# Antibody Fv variants against a MerR family transcriptional regulator

Target, a MerR family transcriptional regulator: MAMTTPTITRYTIGEASRRSGFSMDTLRYYEKIGLLVDVDRSSTGHRCFTDEDLGWLGTLKCLRDTGMPVADMLAFAELTRAGDHTIPQRVALLESHHARVSEHIADLRTKHDGIAAKIAWYRGVLDG

Starting Fv, numbered sequentially along each chain: VH: EVTLKESGPALVKPTQTLTLTCTFSGFTSDPSVMKFGWIRQPPGKALEWLANIIGPDLKLYNPSLKNRLTISKDTSKNQVVLTMTNMDPVDTATYYCAREGLLAFDVWGQGTMVTVSS VL: DIQMTQSPSSLSASVGDRVTITCLASEDIDNELAWYQQKPGKAPKLLIYAADNLQSGVPSRFSGSGSGTDYTLTISSLQPEDFATYYCQQSFELPLTFGGGTKVEIK

Modelled complex:
């Protein structure tokens, strides 16, 4: 009976780009600046992303899509790599970002209400 | 409405240390989560970013100036403080305190002019 | 460092003109670009964030566009109060960097 070896799924940079929503140039830059570390290389030198890398990219995408600058994402990544003693600082950074996102949500709610009022006005014109 | 006001000396001699204080007010959210920065503008020149402070203790510095800069925030006094060592005539500029929203500085102080001369 | 090149460095235009200012980043900044207006003796004022989002309270004649390395600020119908210098700024990479500015003069 042959023993099976666990398969570690590997993704090309194109597959990682499609799955993460980041452009391939963004992924290369993220590796250059340290948002992505220890990305494996194939025998021909091509980048190989793991499921762990994609999980991390998912976190970065959430922060990025909610308006965190890459510079702040880098600070978060450096804190994460520094070990568990930095957890208070990571929480502070995320709480600060969460507060900024909360302000943006409130502004969007106000604008959404404005659109509803404009719709009502035009509906009044149609009835008239 | 959030407002910011810079204070500090108008004149500094070369080699001295500059200390600038930004006092913030008019906020409705917790100041401990606010993000602030310092930006300077030499006369007739473009703006230059110096430092940001995020939350209570996360500090980001312009790498070209990091050995000369210290930024801190005292929420009990509603202040952000910038210290810049070893001042030189080329550091003559208007210094601005600013609050950072999403991806941009959305509130600015009026600025304070600092002249460095012997 | 990401260098931000603005063009033109200055321009003159009449009230009512469409004005376009360009900002070129030396690397892809993934829409992390802001536009500021600065009047003489005053602090900068945020106009546009994240390339194309109008800041609250800014007149709708201002708009931003672009992606990657190429970004544009447009004033659809120039008003007398729009005499100012305009700066772009990237926040993709430290140090945060500003363009050299575009001075808009009203004829």
């Amino acid at each position: 009976m042959a023993m099976t070896t666990p398969t570690i799924t590997r993704y090309t940079i194109g597959e990682a780009s499609r799955r993460s929503g980041f452009s391939m140039d963004t992924l290369r830059y993220y590796e250059k600046i340290g948002l992505l570390v220890d990305v494996d290389r194939s025998s021909t030198g091509h980048r190989c992303f793991t499921d762990e890398d994609l999980g991390w990219l998912g976190t970065l995408k959430c922060l990025r899509d909610t308006g965190m600058p890459v510079a702040d994402m880098l600070a978060f990544a450096e804190l994460t790599r520094a070990g568990d003693h930095t957890i208070p600082q990571r929480v502070a950074l995320l709480e600060s970002h969460h507060a900024r996102v909360s302000e943006h949500i409130a502004d969007l709610r106000t604008k959404h209400d404005g659109i509803a009022a404009k719709i009502a006005w035009y509906r009044g014109v149609l009835d008239g | 409405e959030v407002t910011l006001k810079e204070s500090g000396p108008a004149l500094v001699k070369p080699t001295q240390t500059l200390t600038l204080t930004c006092t913030f007010s008019g906020f409705t959210s917790d100041p401990s989560v606010m993000k602030f920065g310092w930006i300077r503008q030499p006369p007739g020149k473009a703006l230059e970013w110096l430092a940001n402070i995020i939350g209570p203790d996360l500090k980001l510095y312009n790498p070209s100036l990091k050995n000369r800069l210290t930024i801190s925030k005292d929420t009990s006094k509603n202040q952000v403080v910038l210290t810049m060592t070893n001042m030189d005539p080329v550091d003559t500029a208007t210094y601005y305190c600013a609050r950072e929203g999403l991806l941009a500085f959305d509130v600015w102080g009026q600025g304070t002019m600092v002249t460095v001369s012997s | 460092d990401i260098q931000m090149t603005q063009s033109p460095s200055s321009l003159s235009a009449s009230v009512g003109d469409r004005v376009t200012i360009t900002c070129l980043a030396s690397e892809d900044i993934d829409n992390e670009l802001a536009w500021y207006q600065q009047k003489p003796g005053k602090a900068p004022k945020l106009l546009i964030y994240a390339a194309d989002n109008l800041q609250s309270g800014v007149p709708s004649r201002f708009s931003g566009s672009g992606s990657g390395t190429d970004y544009t600020l447009t004033i659809s119908s120039l008003q007398p109060e729009d005499f100012a210098t305009y700066y772009c700024q990237q926040s993709f990479e430290l140090p945060l960097t500003f363009g050299g500015g575009t001075k808009v003069e009203i004829k």

Every structure and binding outcome here was predicted by computation rather than measured.

## Variant 1

Under VH V33→Y + VH K35→E + VH L102→S + VL E93→D, interaction with the target was predicted to be strongly disfavoured relative to the start. VH K35 had formed a salt bridge with target D72, while VH V33 and L102 had supplied nonpolar packing. No reliable pose emerged. Charge reversal and lost packing were plausible causes, but neither was isolated.

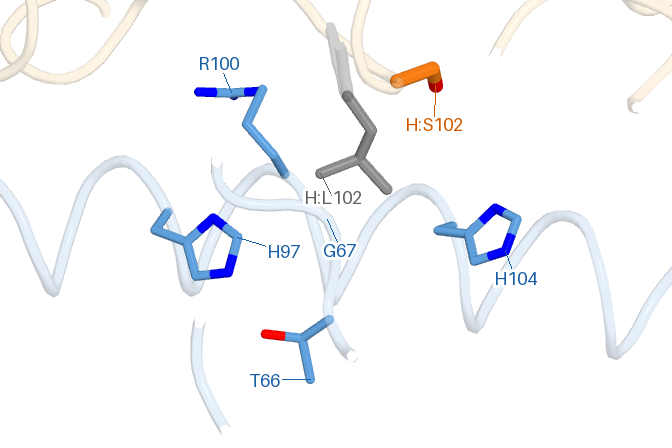
VH L102→S overlaid on the earlier pose, with the old side chain gray, the new one orange, and target T66, G67, H97, R100 and H104 blue. Here and below, any dashes link polar atoms that lie close in one sampled model; the text counts only contacts that most of the models share.

## Variant 2

The predicted effect of VH L60→V + VH L102→Y + VL D30→Y + VL E32→F was to weaken binding greatly. VL D30 and E32 had both paired with target R64. Aromatic rings cannot replace those salt bridges, which may have contributed, although the variant could not be placed with confidence.

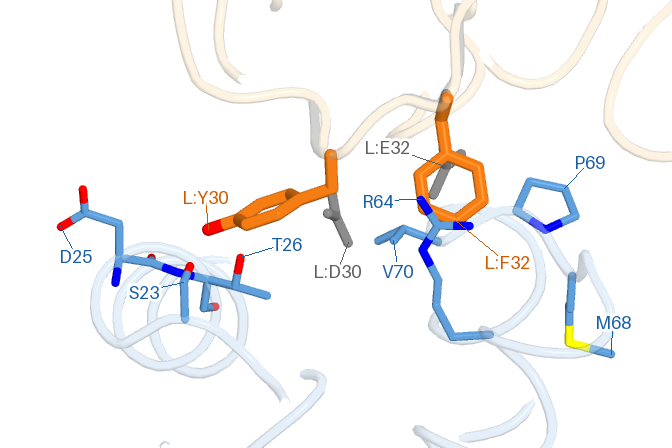
VL E32→F + VL D30→Y overlaid on the earlier pose, near target T26, R64, P69 and V70.

## Variant 3

With VL D30→Q, the modelled complex seemed more loosely bound. The aspartate had held target R64 through a salt bridge and a backbone hydrogen bond. Neutral glutamine gave no dependable pose, suggesting that the charge mattered in the starting background.

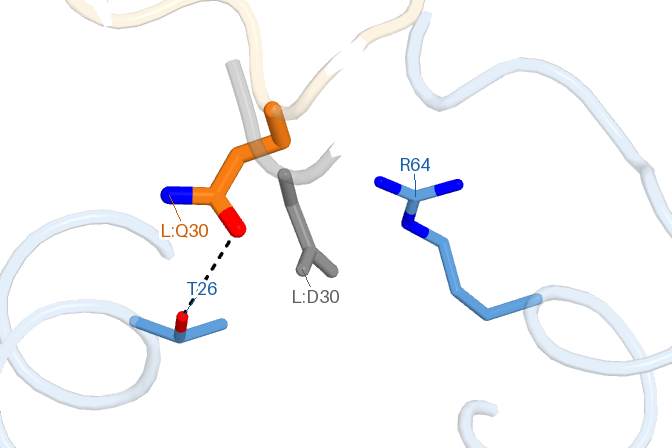
VL D30→Q beside target T26 and R64.

## Variant 4

Versus the running best, still the start, VH K35→R + VH I54→W + VL S91→I + VL E93→F was predicted to be a much weaker binder. VH K35 had paired with target D72, and the other three had only grazed the target. Larger side chains may have crowded the interface, but there was no trustworthy pose to check.

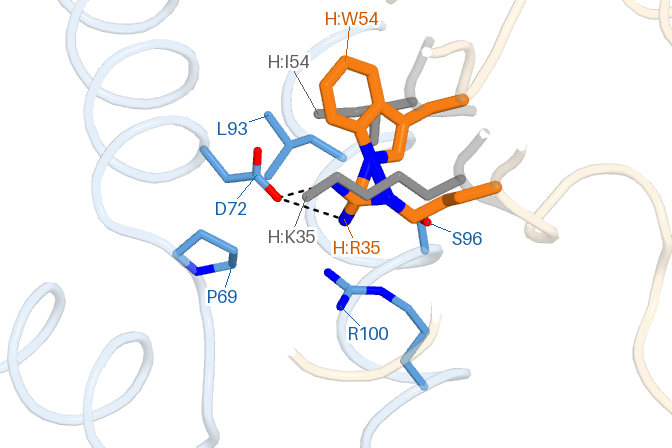
VH K35→R + VH I54→W with target P69, D72, L93, S96 and R100.

## Variant 5

VL E93→L greatly improved predicted binding and was carried forward. The glutamate, in CDR-L3, had only brushed target Y29. Leucine lay lightly against target Y29, I33, V70, A71 and L74, and VL E27 gained a hydrogen bond to target Y29. This largely nonpolar patch probably suited a hydrocarbon side chain better than a carboxylate, which is costly to remove from water.

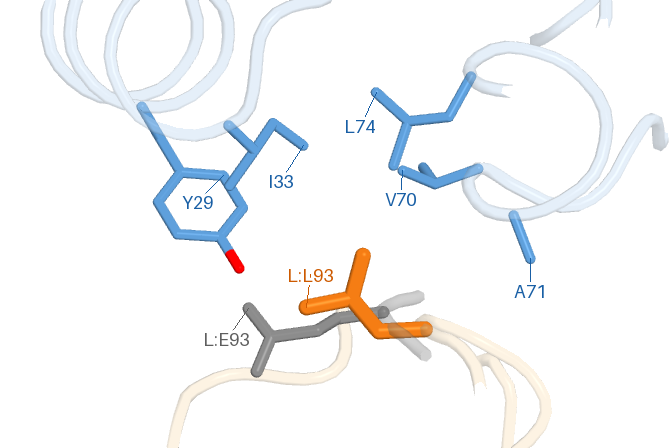
VL E93→L among target Y29, I33, V70, A71 and L74.

## Variant 6

For VL D30→Q, now alongside VL L93, expected affinity was similar to that of the running best, and the substitution was not kept. Glutamine lost the salt bridge to target R64 but preserved the backbone hydrogen bond. The contrast with variant 3 suggested that a better anchored interface could spare this charge.

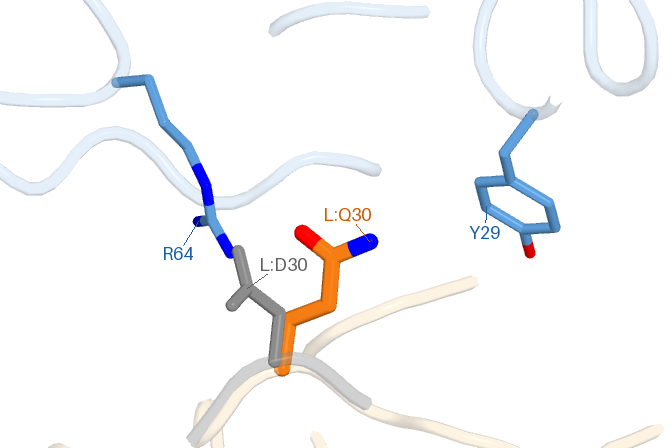
VL D30→Q beside target Y29 and R64.

## Variant 7

Under VL E32→L, the computed interaction was strongly disfavoured. Leucine still rested against target R64 and P69, but lost the salt bridge to R64 and the hydrogen bond to the backbone of target V70. Because the packing survived, the value of this CDR-L1 glutamate probably lay in its carboxylate, which served two polar partners at once.

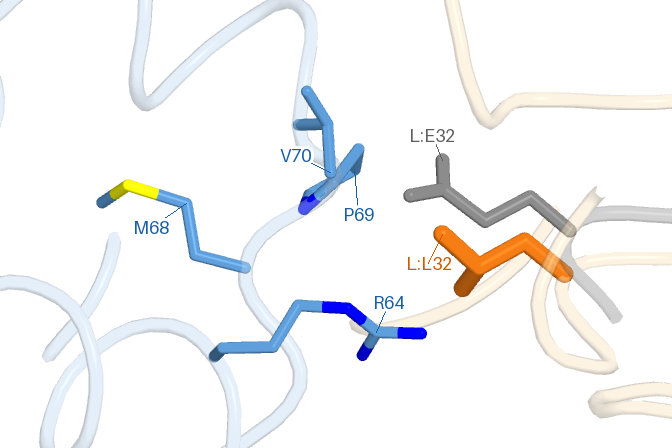
VL E32→L with target R64, M68, P69 and V70.

## Variant 8

What VH G101→D did to predicted binding was weaken it sharply. The glycine had made only glancing contact with target R100, and the aspartate variant had no convincing pose. Despite that nearby positive charge, CDR-H3 may have needed glycine's small size or backbone freedom.

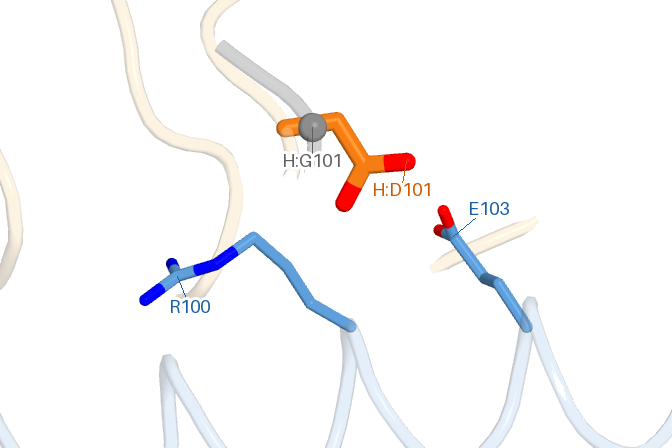
VH G101→D overlaid on the earlier pose, near target R100 and E103.

## Variant 9

With VL L94→R, the modelled complex seemed more tightly bound, and this became the running best. Leucine had simply packed against target A71. Arginine kept that contact, hydrogen-bonded to the same residue's backbone and formed a salt bridge with target D72.

These gains apparently outweighed losses elsewhere: the VH R99 salt bridge to target E103, VH L102 packing against target G67, and the VL D30 backbone hydrogen bond to target R64.

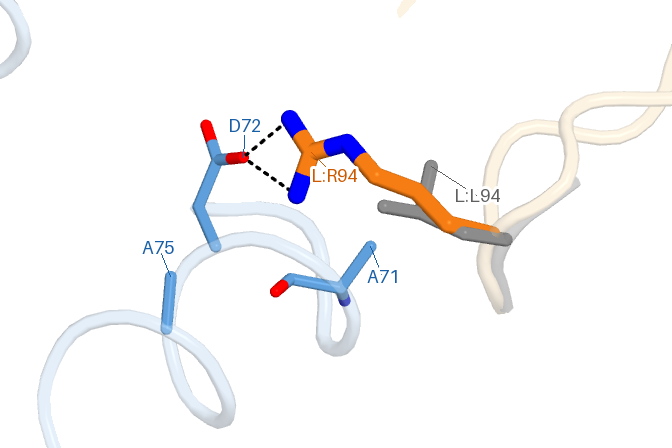
VL L94→R beside target A71, D72 and A75.

## Variant 10

Versus the running best, VH L58→Q + VH L60→F + VL D30→Q + VL F92→V was predicted to be the stronger binder, and all four substitutions were kept. In CDR-H2, VH Q58 met target Q89 instead of L79 and L93, while the larger VH F60 turned a marginal contact with target A75 into packing.

VL V92 gave up target Y29 but retained its packing against V70 and its backbone hydrogen bond with A71. VL Q30 picked up target Y29 and exchanged the R64 salt bridge for a backbone hydrogen bond. VH K35, R99 and L102 also gained contacts with target R100, E103 and G67, respectively. No single substitution could be credited.

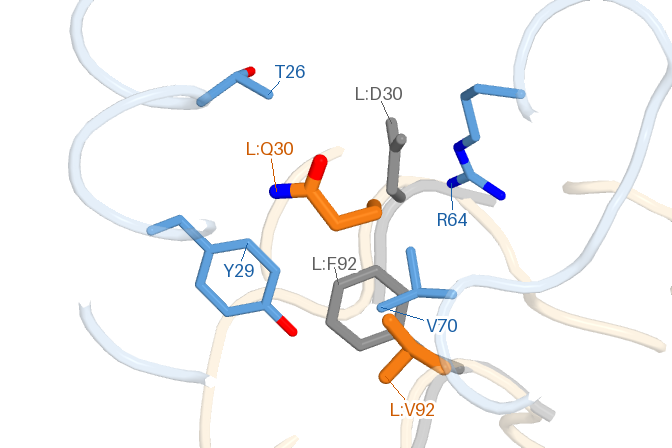
VL F92→V + VL D30→Q with target T26, Y29, R64 and V70.

## Variant 11

VH I54→L weakened predicted binding. Isoleucine had skimmed target D72, L93, S96 and R100. Leucine pressed against target D72, and VH E100 now lay close to that same aspartate. Repulsion between the two acids may have cost more than the new packing returned.

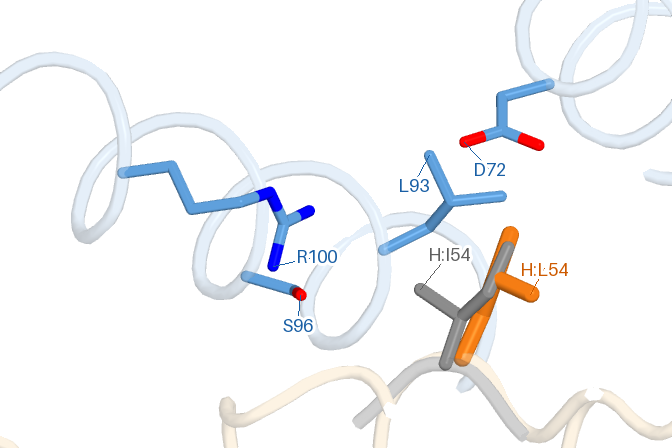
VH I54→L among target D72, L93, S96 and R100.

## Variant 12

For VH E100→M + VH L102→V + VL D28→I + VL V92→Y, expected affinity was far lower than for the running best. VH L102 had spanned target G67, R100 and H104, and VL V92 had engaged target V70 and A71, while the two acids were peripheral. The shorter VH V102 may have lacked reach, but the uncertain pose left the cause open.

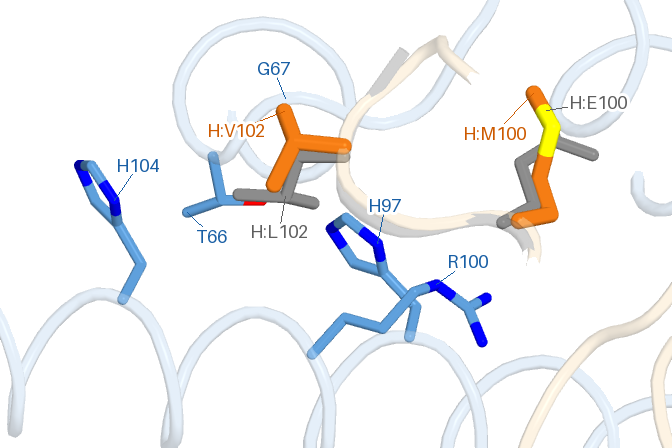
VH L102→V + VH E100→M overlaid on the earlier pose, near target G67, H97, R100 and H104.

## Variant 13

Under VH I54→L + VH L102→W + VL L93→N + VL R94→A, interaction was predicted to be heavily disfavoured. No reliable pose was obtained. The variant removed the leucine beside the nonpolar patch and the arginine paired with target D72, and repeated the substitution from variant 11. The effect of tryptophan therefore could not be separated.

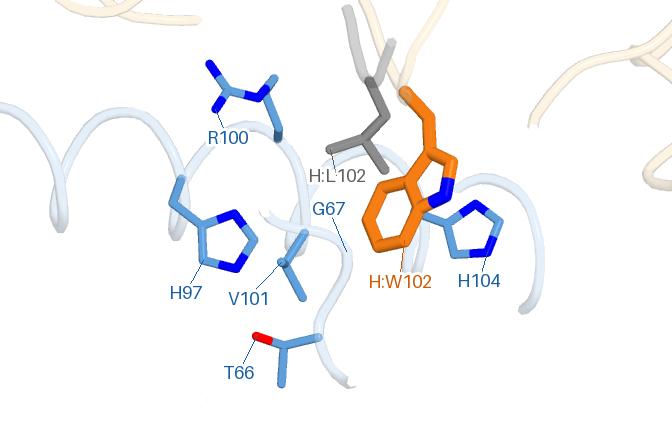
VH L102→W with target T66, G67, H97, R100, V101 and H104.

## Variant 14

What VH M34→L did to computed binding was leave it about as it was. Neither side chain contacted the target consistently, and the neighbouring VH V33 lost its packing against target E95 at no evident cost. Methionine was retained.

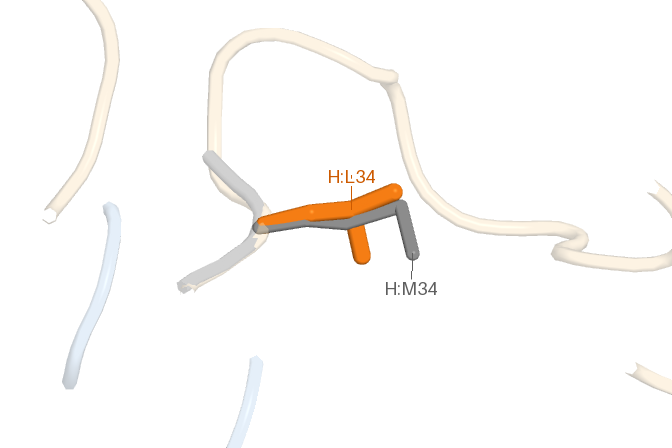
VH M34→L, with no target residue near enough to draw.

## Variant 15

With VH V33→F + VL E32→L + VL Q55→E + VL V92→L, the modelled complex seemed far more loosely bound. VH V33 had lain against target E95, S96 and A99, and VL V92 against target V70, whereas VL Q55 had no stable contact. The new contacts could not be assigned. Losing the VL E32 carboxylate, already very costly in variant 7, may have been enough.

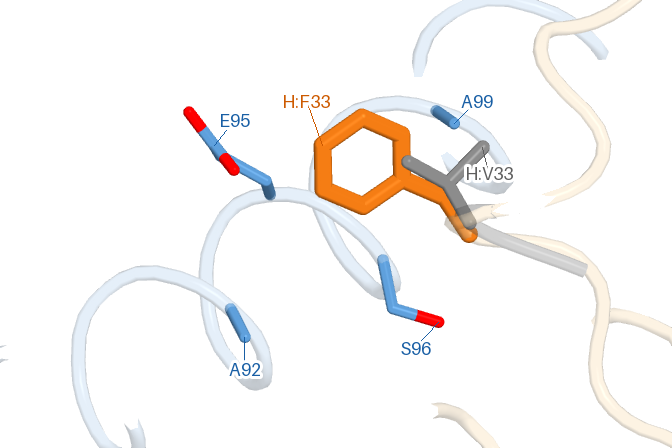
VH V33→F overlaid on the earlier pose, near target A92, E95, S96 and A99.

## Variant 16

Versus the running best, VH Q58→I was predicted to be about as good a binder and was not adopted. Isoleucine kept the contact with target Q89 and added A92 and L93. The extra packing brought no clear benefit, suggesting a position tolerant of both polar and nonpolar side chains.

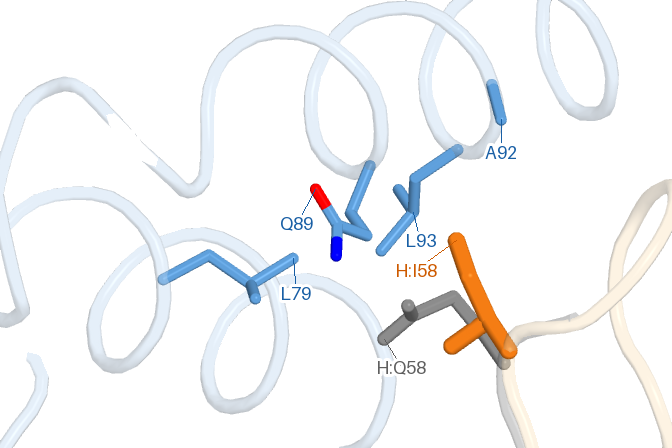
VH Q58→I beside target L79, Q89, A92 and L93.

## Variant 17

VH V33→Y + VH L103→F + VL Y49→S + VL V92→L greatly weakened predicted binding. VH Y33 kept valine's contacts and added a backbone hydrogen bond to target R100. VH F103 gained a backbone hydrogen bond with target G67 but lost P69. In the framework, VL S49 lost a faint contact with target H104, while in the loops VL L92 and E27 both reached target Y29.

Elsewhere, VH K35 stopped packing against target R100, and like charges drew close: VH R99 to target R100, and VH E100 to target D72. Repulsion and lost packing may have outweighed the additions, though no substitution was isolated.

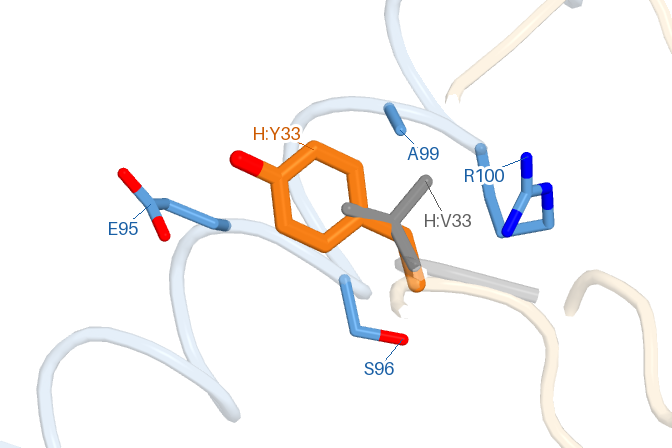
VH V33→Y with target E95, S96, A99 and R100.

## The best design and what the target wants

Variant 10 ranked best overall, with predicted binding far better than the start. It carried VH L58→Q + VH L60→F + VL D30→Q + VL F92→V + VL E93→L + VL L94→R.

Final Fv: VH: EVTLKESGPALVKPTQTLTLTCTFSGFTSDPSVMKFGWIRQPPGKALEWLANIIGPDQKFYNPSLKNRLTISKDTSKNQVVLTMTNMDPVDTATYYCAREGLLAFDVWGQGTMVTVSS VL: DIQMTQSPSSLSASVGDRVTITCLASEDIQNELAWYQQKPGKAPKLLIYAADNLQSGVPSRFSGSGSGTDYTLTISSLQPEDFATYYCQQSVLRPLTFGGGTKVEIK

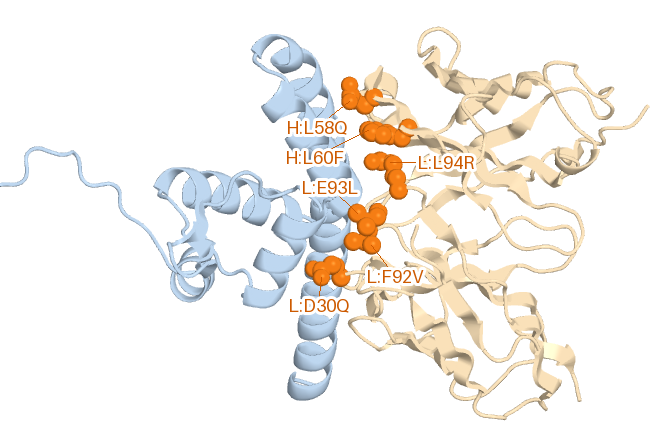
The whole final complex, with the target pale blue, the binder pale orange and side chains that differ from the start as orange spheres.

The predictions most clearly favoured three VL side chains: glutamate at 32 for target R64 and the V70 backbone, leucine at 93 beside the nonpolar patch around target Y29, and arginine at 94 for target A71 and D72. VL 30 could spare its charge once VL L93 was present.

In VH, they favoured glycine at 101 and isoleucine over leucine at 54, with latitude at 34 and 58. The best design also used nonpolar VH V33, F60, L102 and L103 and VL V92 for packing, and basic VH K35 and R99 opposite target D72 and E103, although none of these was varied alone.

The predictions argued against removing the VL E32 carboxylate, placing an acid at VL 93 or VH 101, and, more tentatively, bringing like charges near target D72 or R100. Added contacts alone did not reliably improve predicted binding.